The binder, an antibody Fv, covers the N-terminal segment of a STAS/SEC14 domain-containing protein from a Methylocystaceae bacterium, along with neighbouring strands and part of a helix. This surface mixes hydrophobic side chains, exposed backbone and several lysines.

Target: MIILDTDFAPWEGERPTGRVQFSVYDEQVLKYNISGCVDKTLLDVYGSIHEPALQKIKQNGGSWYALFVFKNVTEVTDEALDAIYHYLTALKEKQLLSQYSALVFPNEITISKDKQLAFIECFNKAGASCKSFDRESVALDWLFSCSLS

Starting Fv: VH: DVQLQESGPSLVKPSQTLSLTCSVTGDSITDIYLSWIRKFPGNRLEYMGFVDDDGHSSYNPSLKSRISITRDTSKNQYYLDLNSVTTEDTATYYCANDNGQYWGQGTLVTVSA VL: DIVLTQSPATLSVTPGNSVSLSCRASQSVAFLLHWYQQKSHESPRLLIKYAKNLMSGIPSRFSGSGSGTDFTLSINSVETEDFGMYFCQQTSAFPATFGGGTKLEIK

The predicted pose of the binder on its target:
Amino acid sequence: MIILDTDFAPWEGERPTGRVQFSVYDEQVLKYNISGCVDKTLLDVYGSIHEPALQKIKQNGGSWYALFVFKNVTEVTDEALDAIYHYLTALKEKQLLSQYSALVFPNEITISKDKQLAFIECFNKAGASCKSFDRESVALDWLFSCSLS
Amino acid sequence: DVQLQESGPSLVKPSQTLSLTCSVTGDSITDIYLSWIRKFPGNRLEYMGFVDDDGHSSYNPSLKSRISITRDTSKNQYYLDLNSVTTEDTATYYCANDNGQYWGQGTLVTVSA
Amino acid sequence: DIVLTQSPATLSVTPGNSVSLSCRASQSVAFLLHWYQQKSHESPRLLIKYAKNLMSGIPSRFSGSGSGTDFTLSINSVETEDFGMYFCQQTSAFPATFGGGTKLEIK
């Protein structure tokens, strides 16, 4: 079930060309589909709707793990990486940061390995256990192995 | 633009399986979360479940193991199977993208002896 | 499941007057509440997403307000094409659920 979609968020500025779609995968895992240009504007739109939704999910008694799938992502700006880190830190302070986060960078993705590592580092520095994978199935296997420990 | 169209039988006997197809035009199946919703007599709407962009499905607990939602990416088609139907499953069935932006026209399925 | 209670069940109005339709949730849904219109023999049409975000192509006489448990759909100066059923839907907890609907009819 789709919970949030940045294309539908109320926004009074120039809209981003990128998109984040946030959905229930199962009882323990939330799935994020990320596409297009990941810039600061996208993260501002995302942050405006995402944190309130996480508050509600937590109130429903759920613990969750996060699966981030980079679908057709064309660019990630340095400003976006800074914004991600600050946002994740804010989520950690509010006890909304997922314990385990899996990032899926498919083999055809054009984002440099340096930027992929920077994403992983943002999560780990903010206090989440984060790993990257080239396939969603392997990422899910890892997340479920974490839930058993 | 995306267009959705339900198809299948309009009459099903009790204890049989209700099987419906949703055909999608104007977009690729790999980009759509597809949900099935039904409207009972008396205007009650029920969210039945969805299949995501990778083929993973989740179902309303009220339907438990009676329901299956699947897809065929080569045909841009989604399928609903509802097993062991009773007259209480009589409803108009809709397919929709899960964000609610696009809906099929709906198909009335009557379950009767 | 989260129960959504819509009131009134039926609302009779003279075209040109303004109305408000209520949706109340059994627990907080934050802003994750949406409004649909369904006219006779038609499919549901999404009017408002996330409590107050008016969808493209929907007339500006429609507006949404509220958060948490109490939500309102307002129609300023009702037009003849507005008559039909209105449903709220929550997507804060799986499964998504719908309200019982409000029928808007000519007085």

All structures and changes in binding here come from computation, not experiment. Binder residues carry H: for the heavy chain or L: for the light chain, and target residues have no prefix. Numbering runs sequentially along each chain rather than following an antibody scheme. Each variant is built on the current lead, initially the starting Fv, and compared with it.

With H:N99D in CDR-H3, predicted affinity falls sharply. The asparagine rests against F8, whereas the aspartate variant cannot be placed reliably on the target. The two side chains are nearly the same size, so the likely problem is a charge beside an aromatic ring. The starting Fv remains the lead.

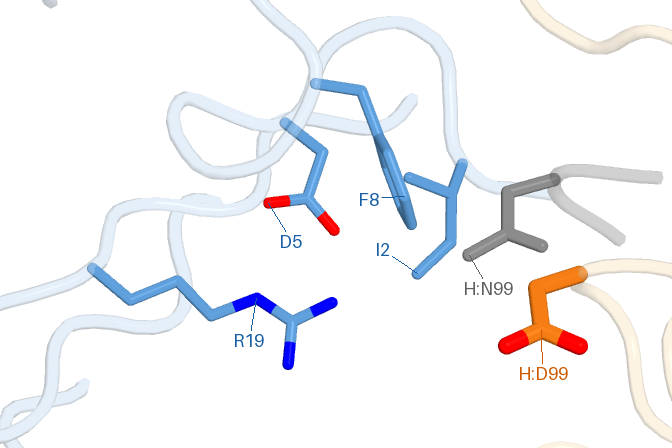
H:N99D near I2, D5, F8 and R19, with the old side chain in gray, the new one in orange and target residues in blue. Each close-up shows one of several predicted models, with close polar atoms joined by dashes; the description keeps to bonds found in a majority of the models.

L:Y50A in CDR-L2 brings a large fall in predicted affinity. The tyrosine hydrogen-bonds to the backbone of I3 and D5 while lying against L4, F8 and A9. Alanine has neither the hydroxyl nor the ring, which probably explains why no dependable binding mode emerges. Tyrosine stays.

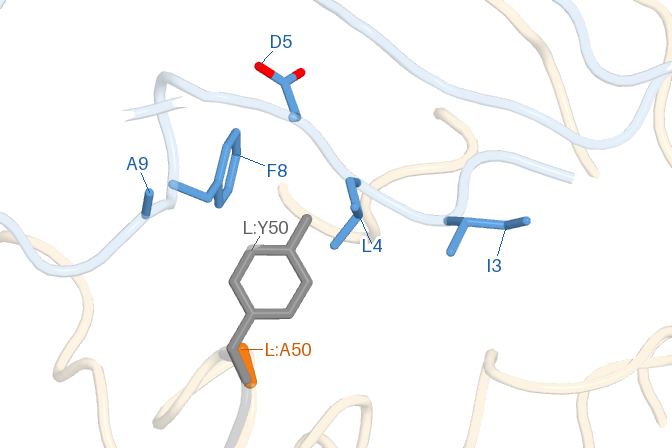
L:Y50A, overlaid on the earlier design's pose, with I3, L4, D5, F8 and A9.

For H:D54G in CDR-H2, predicted affinity rises. The aspartate sits close to E136, another negative charge. Glycine removes that pairing and only grazes K31, while nearby H:H56 gains a hydrogen bond to the Y25 backbone. Relief of repulsion is a plausible cause, though glycine's backbone freedom may also help. This variant becomes the current lead.

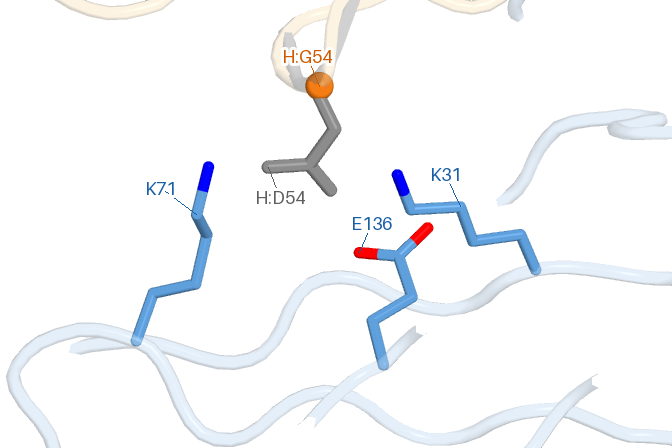
H:D54G with target residues K31, K71 and E136.

H:H56A, in the same loop, makes predicted affinity fall steeply. Histidine lies against Y25 and hydrogen-bonds to its backbone, but alanine hardly reaches it. A salt bridge between H:D31 and K71 also disappears, suggesting that the Y25 contact helps seat the neighbouring loop too. The lead keeps its histidine.

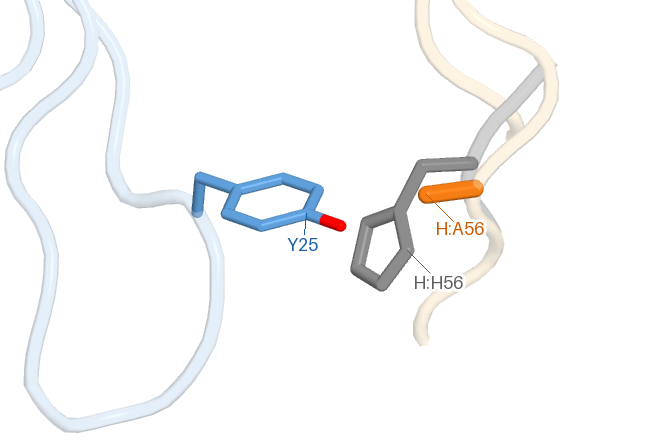
H:H56A beside target residue Y25.

After L:V29Y in CDR-L1, predicted affinity falls far below that of the current lead. Valine makes only glancing contact with K56. The tyrosine meets D82, A83 and H86, with the Fv docked in a different arrangement. The bulky ring may be incompatible with the original fit of the loop, and the substitution is dropped.

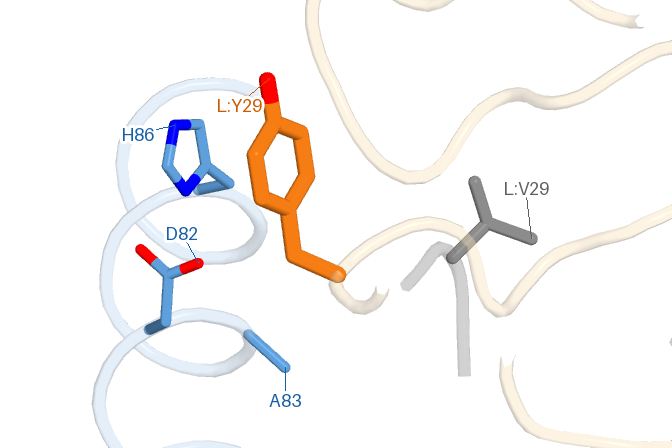
L:V29Y with D82, A83 and H86, the old binder superimposed on the new pose.

L:Y50V produces a steep fall in predicted affinity. The tyrosine's backbone hydrogen bonds and packing along the N-terminal segment are gone, and the Fv adopts another pose, with valine against D141 and S145. Taken with the alanine result, this suggests that a smaller hydrophobic group cannot replace the long, hydroxyl-tipped ring. The lead is unchanged.

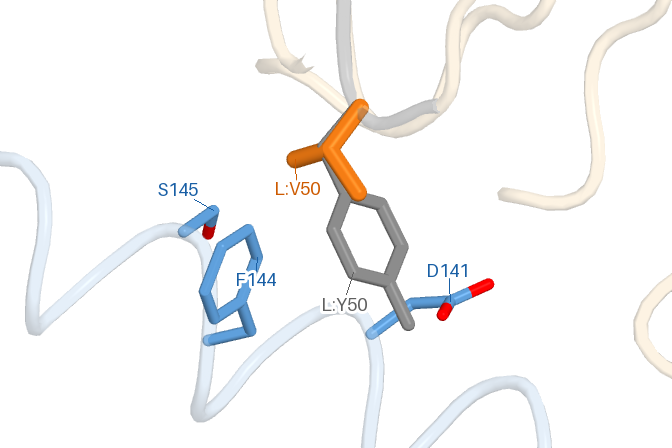
L:Y50V with D141, F144 and S145, the old binder superimposed on the new pose.

With H:D31S in CDR-H1, predicted affinity falls by a wide margin. Aspartate forms a salt bridge with K71, while serine finds no lasting partner. The contacts of H:D98 with the side of I2 and of L:S92 with K56 also lose their packing, so the charge pair may steady more than its own corner of the interface. Aspartate is retained.

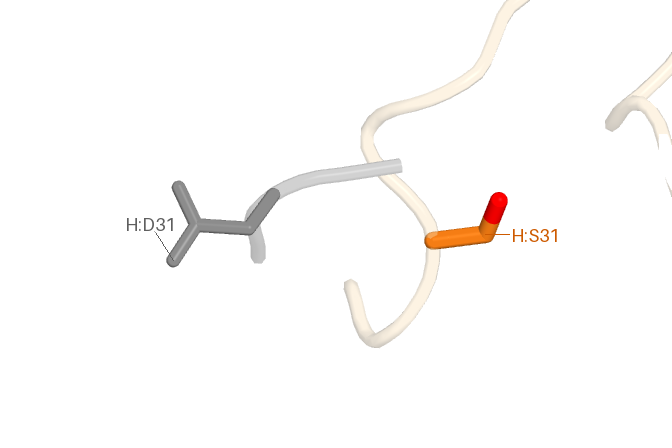
H:D31S, with the old binder superimposed on the new pose and no target residue near enough to draw.

H:D98T in CDR-H3 causes a large fall in predicted affinity. Aspartate sits against I2 and hydrogen-bonds to its backbone; threonine touches M1 and I3 instead. New packing appears, H:Y47 with M1 and L:L32 with I2 and L4. However, H:D31 loses its K71 salt bridge, H:Y33 its contact with I2, and H:H56 its bond to the Y25 backbone. The added nonpolar contact apparently cannot repay these losses, and the variant is set aside.

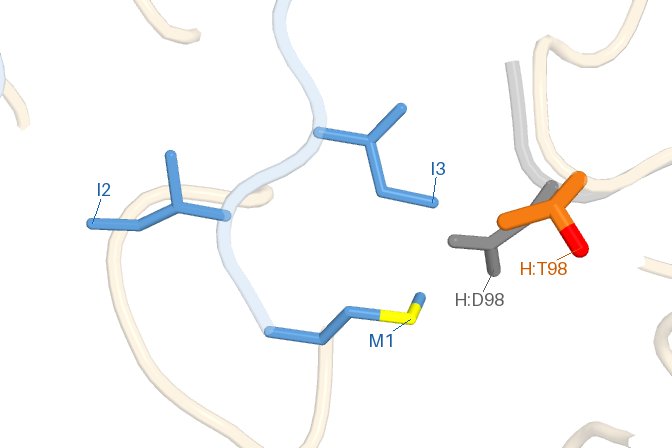
H:D98T with target residues M1, I2 and I3.

For H:D53R in CDR-H2, predicted affinity falls sharply. Aspartate forms salt bridges with K31 and K71 and a hydrogen bond with N33. The arginine variant has no trustworthy placement, probably because a long, positive side chain is both crowded and repelled between the lysines. The current lead stands.

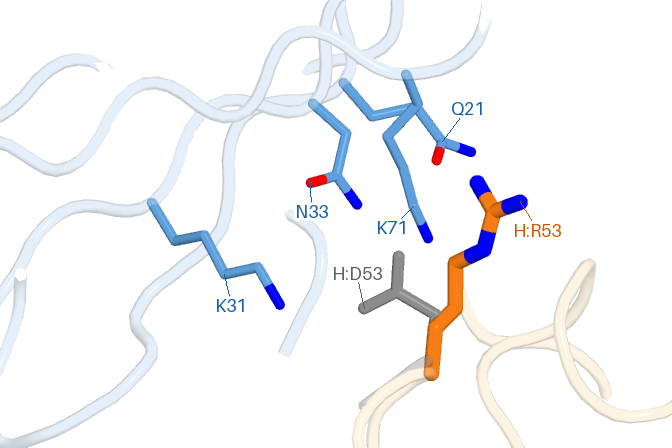
H:D53R, overlaid on the earlier design's pose, with Q21, K31, N33 and K71.

With H:D53N at the same position, predicted affinity rises. Asparagine gives up the salt bridges to K31 and K71 but hydrogen-bonds to K31 and N33. The contacts alone do not explain the gain. Possibly a neutral group of the same shape costs less to strip of water, or eases the crowding of negative charge beside H:D52. The substitution joins H:D54G in the current lead.

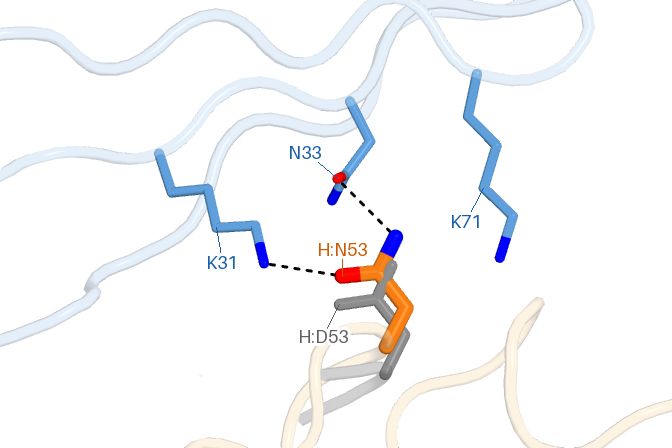
H:D53N with target residues K31, N33 and K71.

H:N53Q leads to a steep fall in predicted affinity. Asparagine bonds to K31 and N33, and glutamine offers the same amide one methylene farther out, yet its complex cannot be modelled with confidence. Reach seems to matter here, since both short side chains fare much better than either long one. Asparagine is carried forward.

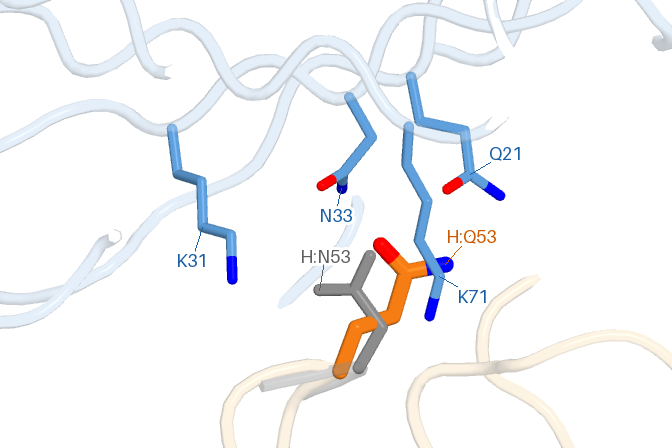
H:N53Q, overlaid on the earlier design's pose, with Q21, K31, N33 and K71.

When H:N99D is made in the current lead, predicted affinity again falls heavily. In this background the asparagine contacts I2 and F8 and hydrogen-bonds to D5. Aspartate holds no consistent contact, the Fv shifts, and H:D98 no longer packs against I2. A carboxylate cannot donate a hydrogen bond and would repel D5, which could contribute in both backgrounds. H:N99 stays.

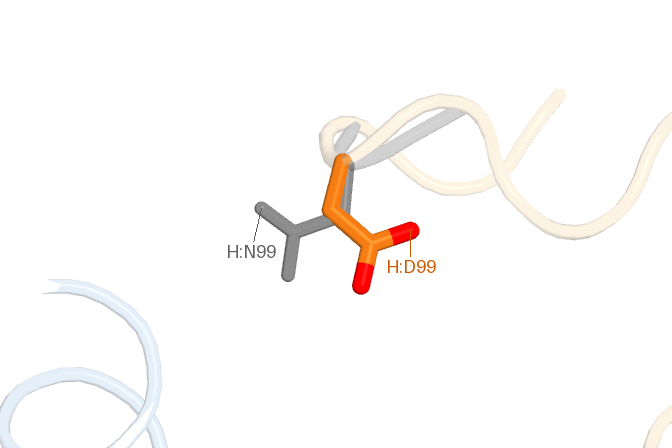
H:N99D, with the old binder superimposed on the new pose and no target residue within drawing range.

H:D31K gives a large fall in predicted affinity. It replaces the acidic partner of K71 with another positive charge, and the resulting pose is uncertain. Since neutral serine also fares poorly, the salt bridge itself is probably what this position supplies. The lead keeps the aspartate.

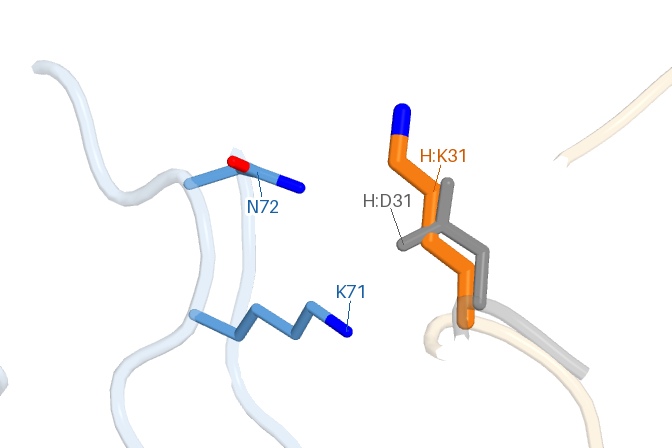
H:D31K, overlaid on the earlier design's pose, with K71 and N72.

With L:V29A, predicted affinity falls steeply. Valine only brushes K56, so direct contacts do not account for the lack of a reliable pose with alanine. Both a larger and a smaller residue do badly, suggesting that valine supports the shape of CDR-L1, whose other residues engage the helix around K56. Valine is retained.

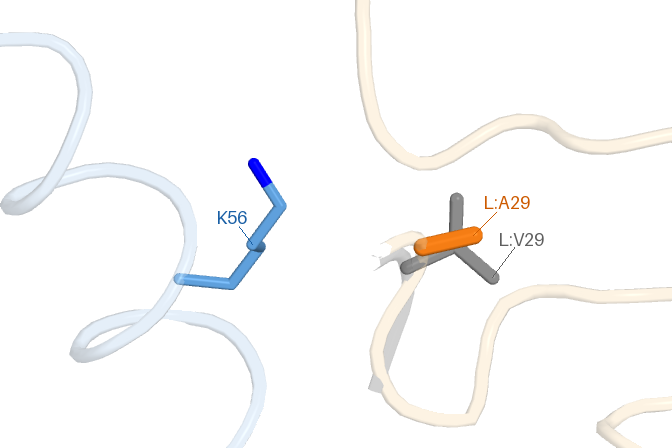
L:V29A, overlaid on the earlier design's pose, with K56.

For H:H56W, predicted affinity falls far below the lead's. Histidine rests against Y25, whereas the tryptophan variant settles into no convincing pose. Alanine appears too small to keep this contact, and tryptophan may be too large for the space. The substitution is not kept.

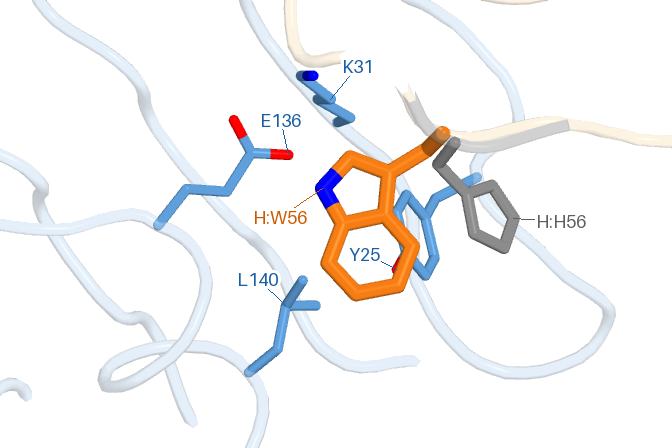
H:H56W, overlaid on the earlier design's pose, with Y25, K31, E136 and L140.

The best design overall carries H:D53N and H:D54G, and its predicted affinity is far above that of the starting Fv. Its interface is modelled with confidence.

Final Fv: VH: DVQLQESGPSLVKPSQTLSLTCSVTGDSITDIYLSWIRKFPGNRLEYMGFVDNGGHSSYNPSLKSRISITRDTSKNQYYLDLNSVTTEDTATYYCANDNGQYWGQGTLVTVSA VL: DIVLTQSPATLSVTPGNSVSLSCRASQSVAFLLHWYQQKSHESPRLLIKYAKNLMSGIPSRFSGSGSGTDFTLSINSVETEDFGMYFCQQTSAFPATFGGGTKLEIK

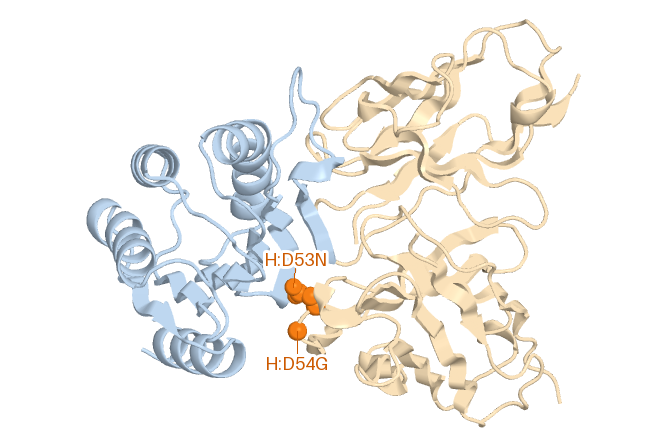
The whole final complex, with the target in pale blue, the binder in pale orange and the substitutions H:D53N and H:D54G as orange spheres.

Along the target's N-terminal segment, the predictions favor side chains that combine packing with hydrogen bonding: tyrosine at L:50 against L4, F8 and the D5 backbone, aspartate at H:98 on the I2 backbone, and neutral asparagine at H:99 beside D5 and F8. In the model, H:F50 and L:F94 also cover M1, H:Y33 bonds to S23 and N33, and L:F31 lies against L4, I49 and P52, although no variant tests these positions.

Around the lysines, the predictions favor selectively placed charge: an acid at H:31 for K71, a short neutral amide at H:53 for K31 and N33, and glycine rather than an acid at H:54, near E136. They also favor medium-sized residues, histidine at H:56 against Y25 and valine at L:29, over the smaller and larger ones tried. They disfavor positive charge facing K31 or K71, an acid at H:99, long side chains at H:53, and trading backbone hydrogen bonds for nonpolar contact alone.